# Reshaping a minibinder against a Streptomyces MerR regulator

Our target was a MerR family transcriptional regulator from Streptomyces, possibly just one domain of the full protein.

Target sequence: MRIGELSQRTGVSARLLRYYEQQGLLGSERDGNGYRRYSMTAVERVHRIRELLDAGMTTEVIRTLLPCAQGGPGLLSCSRSVQVLDDQLARVEEQMAELERKKEALARLELRPA

The site was mostly helical, with some adjoining loop, and offered a mixture of charged, polar and hydrophobic side chains. Facing it was a minibinder of 65 residues.

Starting design: MSKRERRKARYREGYEEMKQVFRAQPGLSMRQLFKEFKLLMKGDEEDDDEEEMLATFLEAAAEAQ

Predicted structure:
């Protein structure tokens, strides 16, 4: 399919799809007119890329994980996937703890009646 | 609408898309974000203007503060 159809099927702009290709996350071929063409598996690949971005992973990290993301939703339980997920979870837990500290600090501030 | 106005509108749209891509990565520096913004806009149209890209990026970032 051409980039316009992939964009329509995934809800991701053509600009962003080209960016994914630049980052090595998405593959395409050129047709006889020089237009990009994508296989039907590209739709699932784009959904997986978005899933991993929403989890807070960089495009560089996602590129290293994509071999473990084949064959269905989620990640295969390889050593790379386990390490990356553990690191990402630790980062998220640290961010949550920081937000909790800020919440507690705000709660301790006294509000004076006007 | 002029070529300049269309180009600025494209850059603004791309900034919002970049912000969505990196919304879960709040620790990126402004320098790193602009690098990614340039990569995102690369090849979008043939009439790119890096000086205008930077100006639009900085304007959008200032509005978020």

All the structures and effects you will meet came from a predictive model rather than from measurement, so real binding may differ.

## 1. D44Q

We began in the binder's second helix with D44Q, where Asp44 formed salt bridges with the target's Arg15 and Arg18. The replacement was predicted to destabilize the complex, and the starting design stayed. The model could no longer place the binder reliably, probably because a neutral amide cannot balance the arginines' charge.

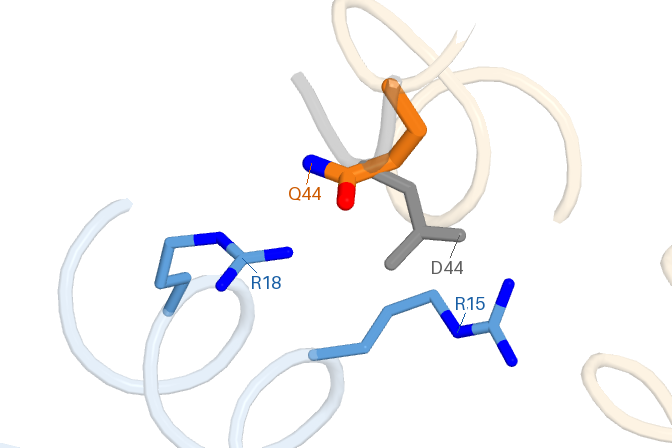
D44Q beside the target's Arg15 and Arg18, with the old side chain gray, the new one orange and target residues blue. Dashes in these pictures mark polar contacts in a single prediction; a bond that most other predictions lack is treated as absent in the text.

## 2. L39M

In the same helix, L39M replaced a leucine resting against the target's Tyr19. This was predicted to be neutral and was not kept. Methionine lay against the same ring, apparently doing the same hydrophobic job.

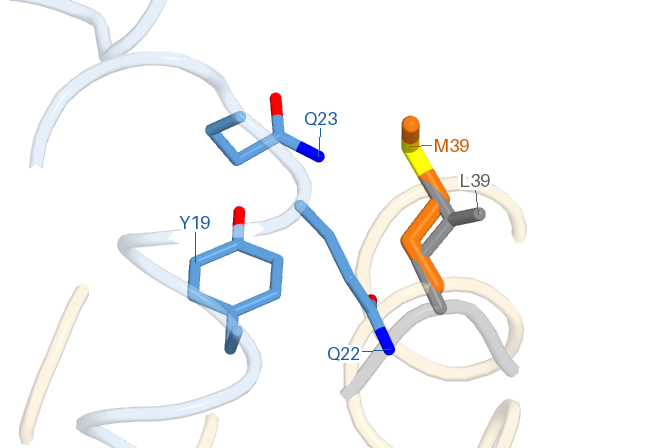
L39M with the target's Tyr19, Gln22 and Gln23.

## 3. E36V

The binder's Glu36 also reached the target's Tyr19, through a hydrogen bond. E36V scored far below the best design so far, with no dependable binding geometry. Valine's short, nonpolar side chain cannot hydrogen-bond, which likely left the tyrosine without a useful partner.

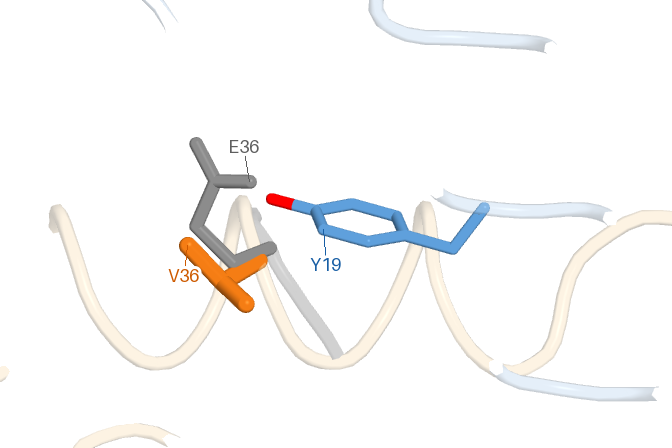
E36V next to the target's Tyr19.

## 4. Q25G

Now look at the loop after the binder's first helix. Q25G removed a glutamine that touched the target's Gly56 and Thr58 and hydrogen-bonded to the backbone of Met57. The variant was predicted to be deleterious, and its placement became uncertain. Glycine offers no side chain for those contacts and may also have loosened the loop.

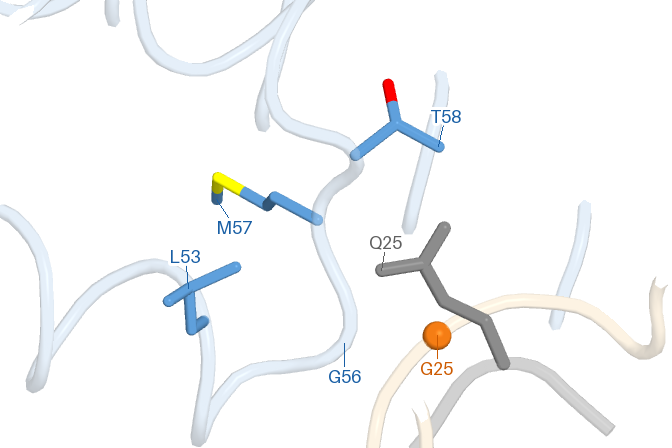
Q25G with the target's Leu53, Gly56, Met57 and Thr58.

## 5. M41D

M41D exchanged a second-helix methionine that leaned on the target's Arg15. It was predicted to be highly damaging, and no clear arrangement emerged. An acid near an arginine sounds attractive, but aspartate is short, favors helices less, and may have crowded the binder's nearby acidic residues.

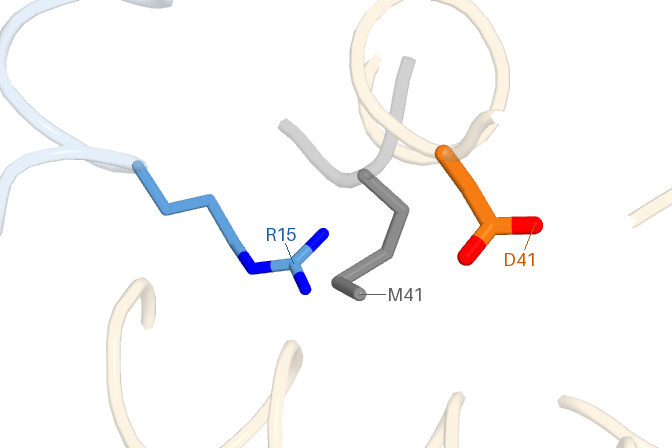
M41D beside the target's Arg15.

## 6. L39I

We returned to the leucine against the target's Tyr19, this time with L39I. The replacement was predicted to stabilize the complex, giving a new best design so far. Isoleucine kept the tyrosine contact, while the binder's Glu17 gained one with the target's Leu16. Perhaps its branching fitted more snugly than leucine or methionine, though the contacts say little about why.

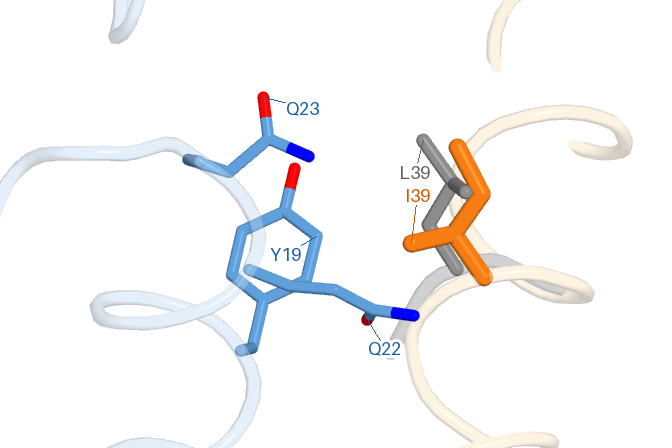
L39I with the target's Tyr19, Gln22 and Gln23.

## 7. G43Y

With Ile39 in place, the next replacement was G43Y. This second-helix glycine hydrogen-bonded through its backbone to the target's Arg18. The variant scored far below the best design so far and had no trustworthy docked position. A bulky ring may have blocked that close approach, or the backbone may have needed glycine's freedom.

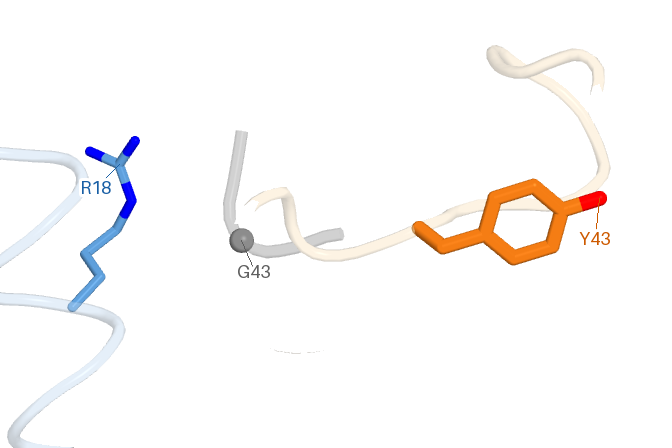
G43Y laid onto the earlier design's pose, near the target's Arg18.

## 8. L40K

The binder's Leu40 nestled among the target's Arg15, Leu16 and Tyr19. L40K was predicted to destabilize the complex severely, leaving the binder's position unresolved. Lysine presumably brought a positive charge into a greasy patch, right beside a positive arginine.

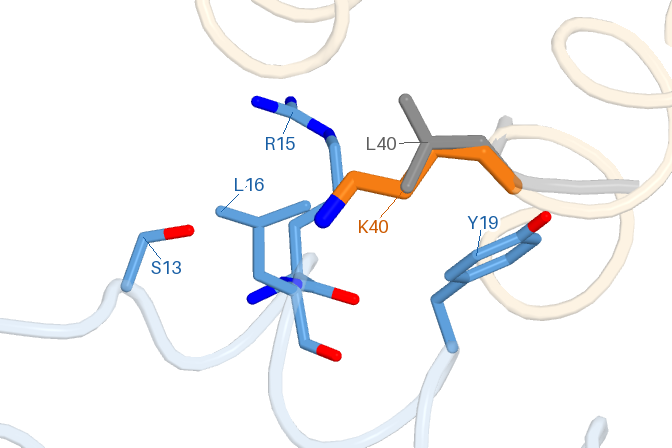
L40K laid onto the earlier design's pose, with the target's Ser13, Arg15, Leu16 and Tyr19.

## 9. E13R

Over in the first helix, E13R reversed the charge of a glutamate that formed a salt bridge with the target's Arg15. The prediction was deleterious, and the model lost confidence in the docking. The simplest reading is that attraction had become repulsion.

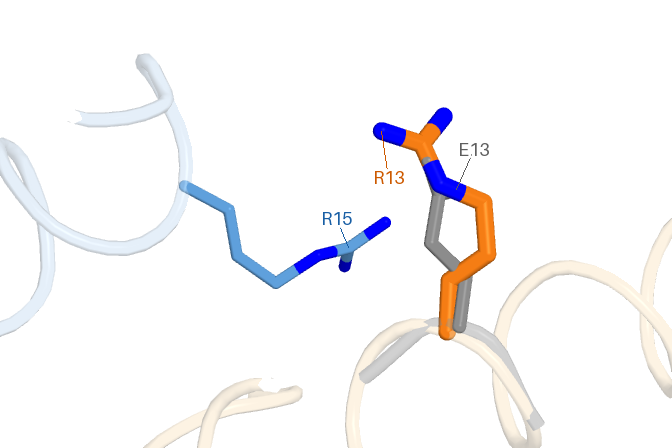
E13R facing the target's Arg15.

## 10. E36H

E36H revisited the glutamate hydrogen-bonded to the target's Tyr19. It was predicted to be beneficial and joined Ile39 in the best design so far.

Histidine kept the hydrogen bond, as valine could not. The binder's Met18 now met Tyr19 too, and its Gln20 bonded to the side chain and backbone of the target's Arg50. In exchange, the binder's Glu17 left the target's Leu16, and its Arg23 lost a salt bridge to the target's Asp54. This suggests that position 36 needed a hydrogen-bonding group more than a negative charge.

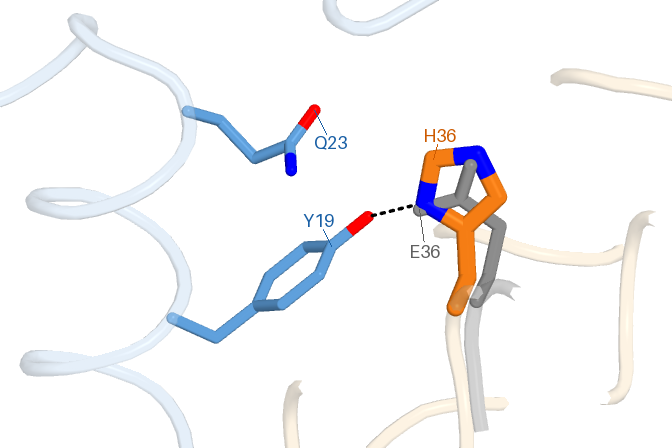
E36H with the target's Tyr19 and Gln23.

## 11. I39H

By now the binder's Ile39 touched both Tyr19 and Gln22 of the target. I39H was predicted to be very damaging, and the complex had no well-defined arrangement. Leucine, methionine and isoleucine had all been accommodated here, so a flat, polar ring probably suited this spot poorly.

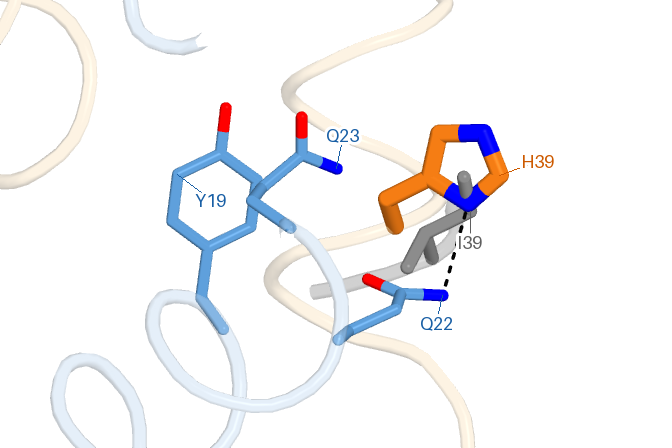
I39H with the target's Tyr19, Gln22 and Gln23.

## 12. R10F

R10F altered a first-helix arginine that only grazed the target's Arg15. The variant scored far below the best design so far and could not be positioned with confidence. So faint a contact does not explain the drop; the arginine may have mattered to the binder's own structure.

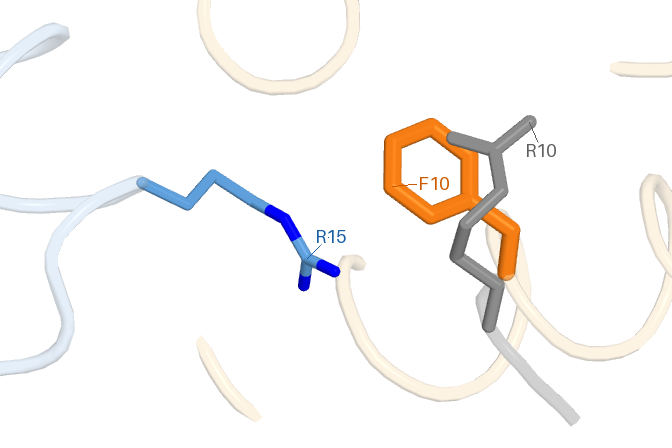
R10F near the target's Arg15.

## 13. Q20W

Q20W replaced a first-helix glutamine that hydrogen-bonded to the target's Arg50 and Asp54 and rested on Leu53. A large destabilization of the complex was predicted.

Tryptophan merely brushed Arg50. Although the binder's His36 gained packing against the target's Tyr19, its Gly43 lost the bond to Arg18, and its Asp44 lost hold of Arg15. The large ring seems to have both given up glutamine's bonds and shifted the binder.

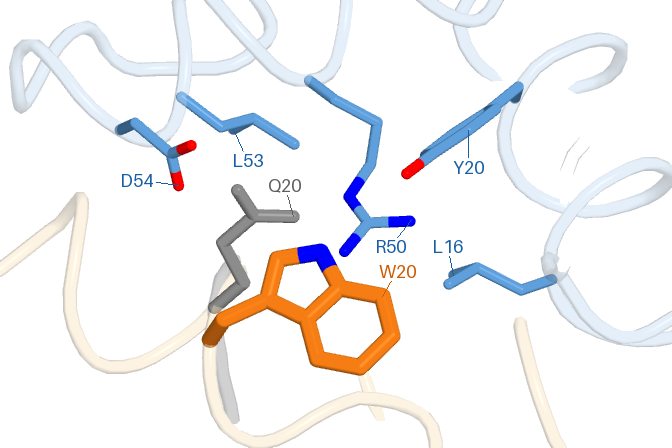
Q20W with the target's Leu16, Tyr20, Arg50, Leu53 and Asp54.

## 14. L40F

Next came L40F, at the leucine lying among the target's Arg15, Leu16 and Tyr19. This was predicted to be strongly deleterious, with no convincing pose. Taken together with lysine, the result suggests that shape mattered as well as hydrophobicity, and that a rigid ring was too bulky.

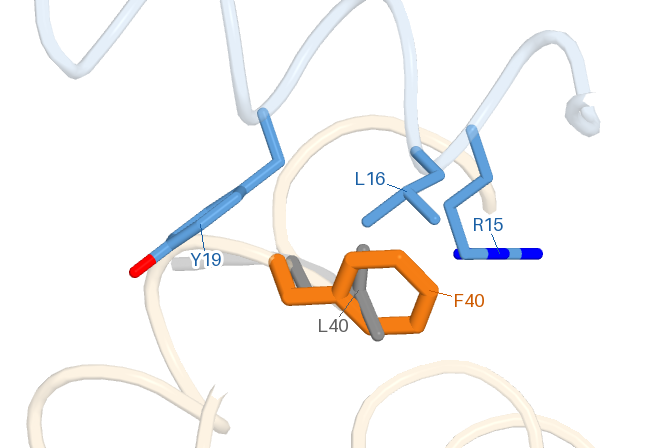
L40F with the target's Arg15, Leu16 and Tyr19.

## 15. A24Q

Near the end of the first helix, A24Q lengthened an alanine that sat against the target's Gly56. It was predicted to be tolerated, without an advantage, so alanine stayed.

The new glutamine touched the target's Asp54, and the binder's Gln25 regained its bond to the Met57 backbone. However, the binder's Met18 left Tyr19, and its Gln20 lost contact with Leu53 and the Arg50 backbone. Gains and losses apparently cancelled.

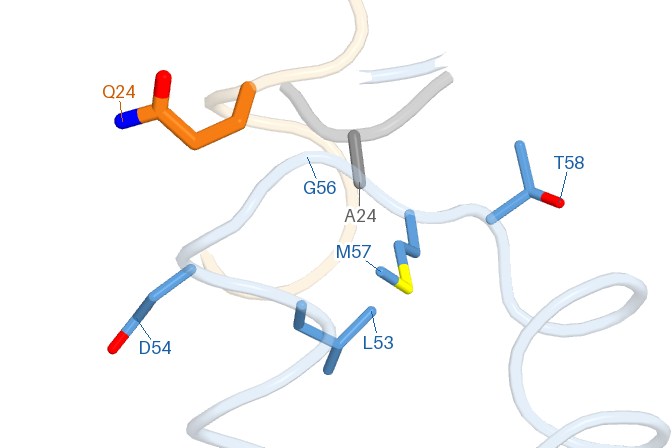
A24Q with the target's Leu53, Asp54, Gly56, Met57 and Thr58.

## 16. Q25H

In the best design so far, the binder's loop residue Gln25 simply rested on the target's Thr58. Q25H was predicted to be advantageous and was carried forward with Ile39 and His36.

Histidine lay against Thr58 and Thr59 and hydrogen-bonded to both the side chain and backbone of Thr59. The binder's His36 also packed against Tyr19. These gains probably outweighed the costs: the binder's Val21, Leu40 and Met41 lost contact with the target's Leu53, Tyr19 and Arg15, respectively, and its Arg10 drew near the like-charged Arg15.

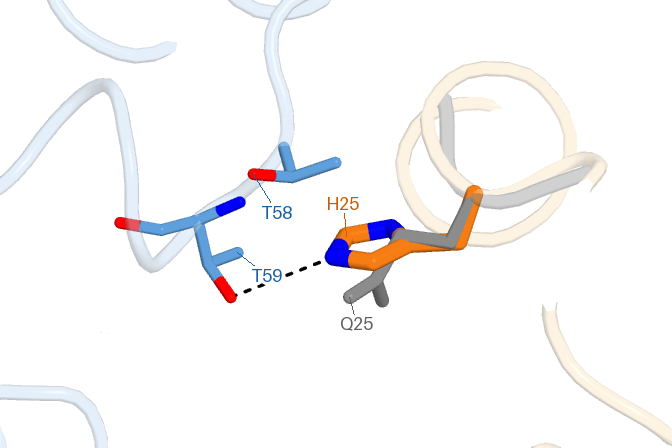
Q25H with the target's Thr58 and Thr59.

## 17. Q20A

Q20A trimmed the glutamine that bonded to the target's Arg50 and Asp54 and packed against Arg50 and Leu53. The variant scored below the best design so far.

Alanine hardly reached Leu53 and Asp54, and the binder's Ala24 slipped off Leu53. The binder's Val21 and Met41 recovered their contacts and its Arg10 moved away from Arg15, but this evidently did not compensate. With both alanine and tryptophan faring worse, glutamine's hydrogen bonds looked like the important feature.

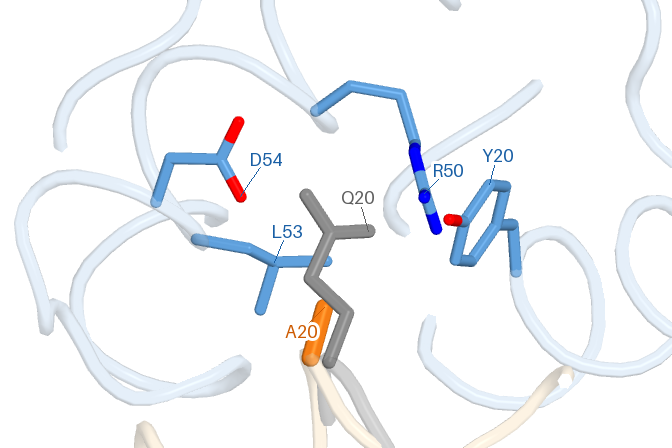
Q20A with the target's Tyr20, Arg50, Leu53 and Asp54.

## 18. R31E

R31E reversed a charge in the second helix, where Arg31 had no lasting contact with the target. The prediction was neutral, and the replacement was not kept. Glutamate likewise stayed clear of the target, which probably explains the indifference. Near the target's Arg15, the binder's Met41 regained contact and its Arg10 withdrew.

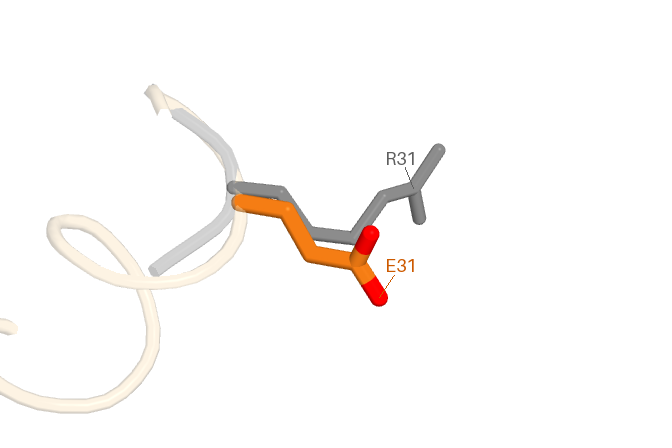
R31E, with no target residue close enough to be drawn.

## What this target wants from a binder

The best design overall came from variant 16 and carried L39I, E36H and Q25H. It scored far above the start, and its interface was predicted with confidence.

Final design: MSKRERRKARYREGYEEMKQVFRAHPGLSMRQLFKHFKILMKGDEEDDDEEEMLATFLEAAAEAQ

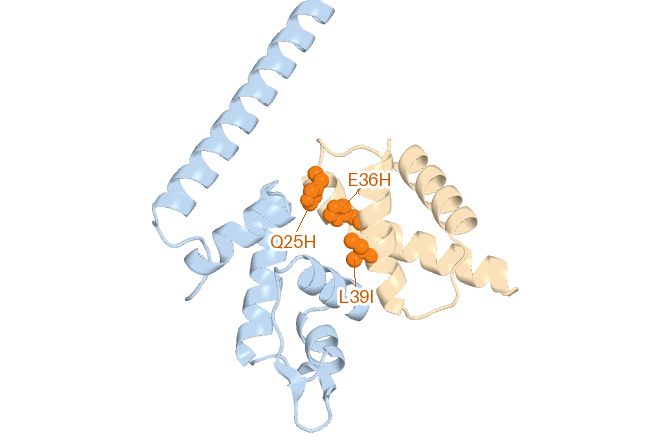
The whole final complex, with the target pale blue, the binder pale orange and side chains that differ from the start as orange spheres.

Around the target's Arg15, the predictions favored acidic partners. The binder's Glu17 and Asp44 formed the final salt bridges, with Glu17 also bonding to the target's Ser13. Glutamate was preferred to arginine at binder position 13, although it was not among the final contacts.

Around the target's Tyr19, they favored close packing plus a hydrogen bond. The binder's His36 supplied both, supported by Met18, Val21 and Ile39. Position 39 preferred an aliphatic side chain, ideally isoleucine, and position 40 preferred leucine against the target's Arg15 and Leu16.

Along the remaining edge, they favored polar side chains able to donate and accept hydrogen bonds: the binder's Gln20 for the target's Arg50 and Asp54, and its His25 for Thr59.

The predictions argued against bulky aromatics at binder positions 10, 20, 40 and 43, histidine at 39, lysine at 40, aspartate at 41, loss of the charge at 44, and removal of the hydrogen-bonding groups at 20, 25 or 36. Positions 24 and 31 each accepted the replacement tried, with no predicted gain.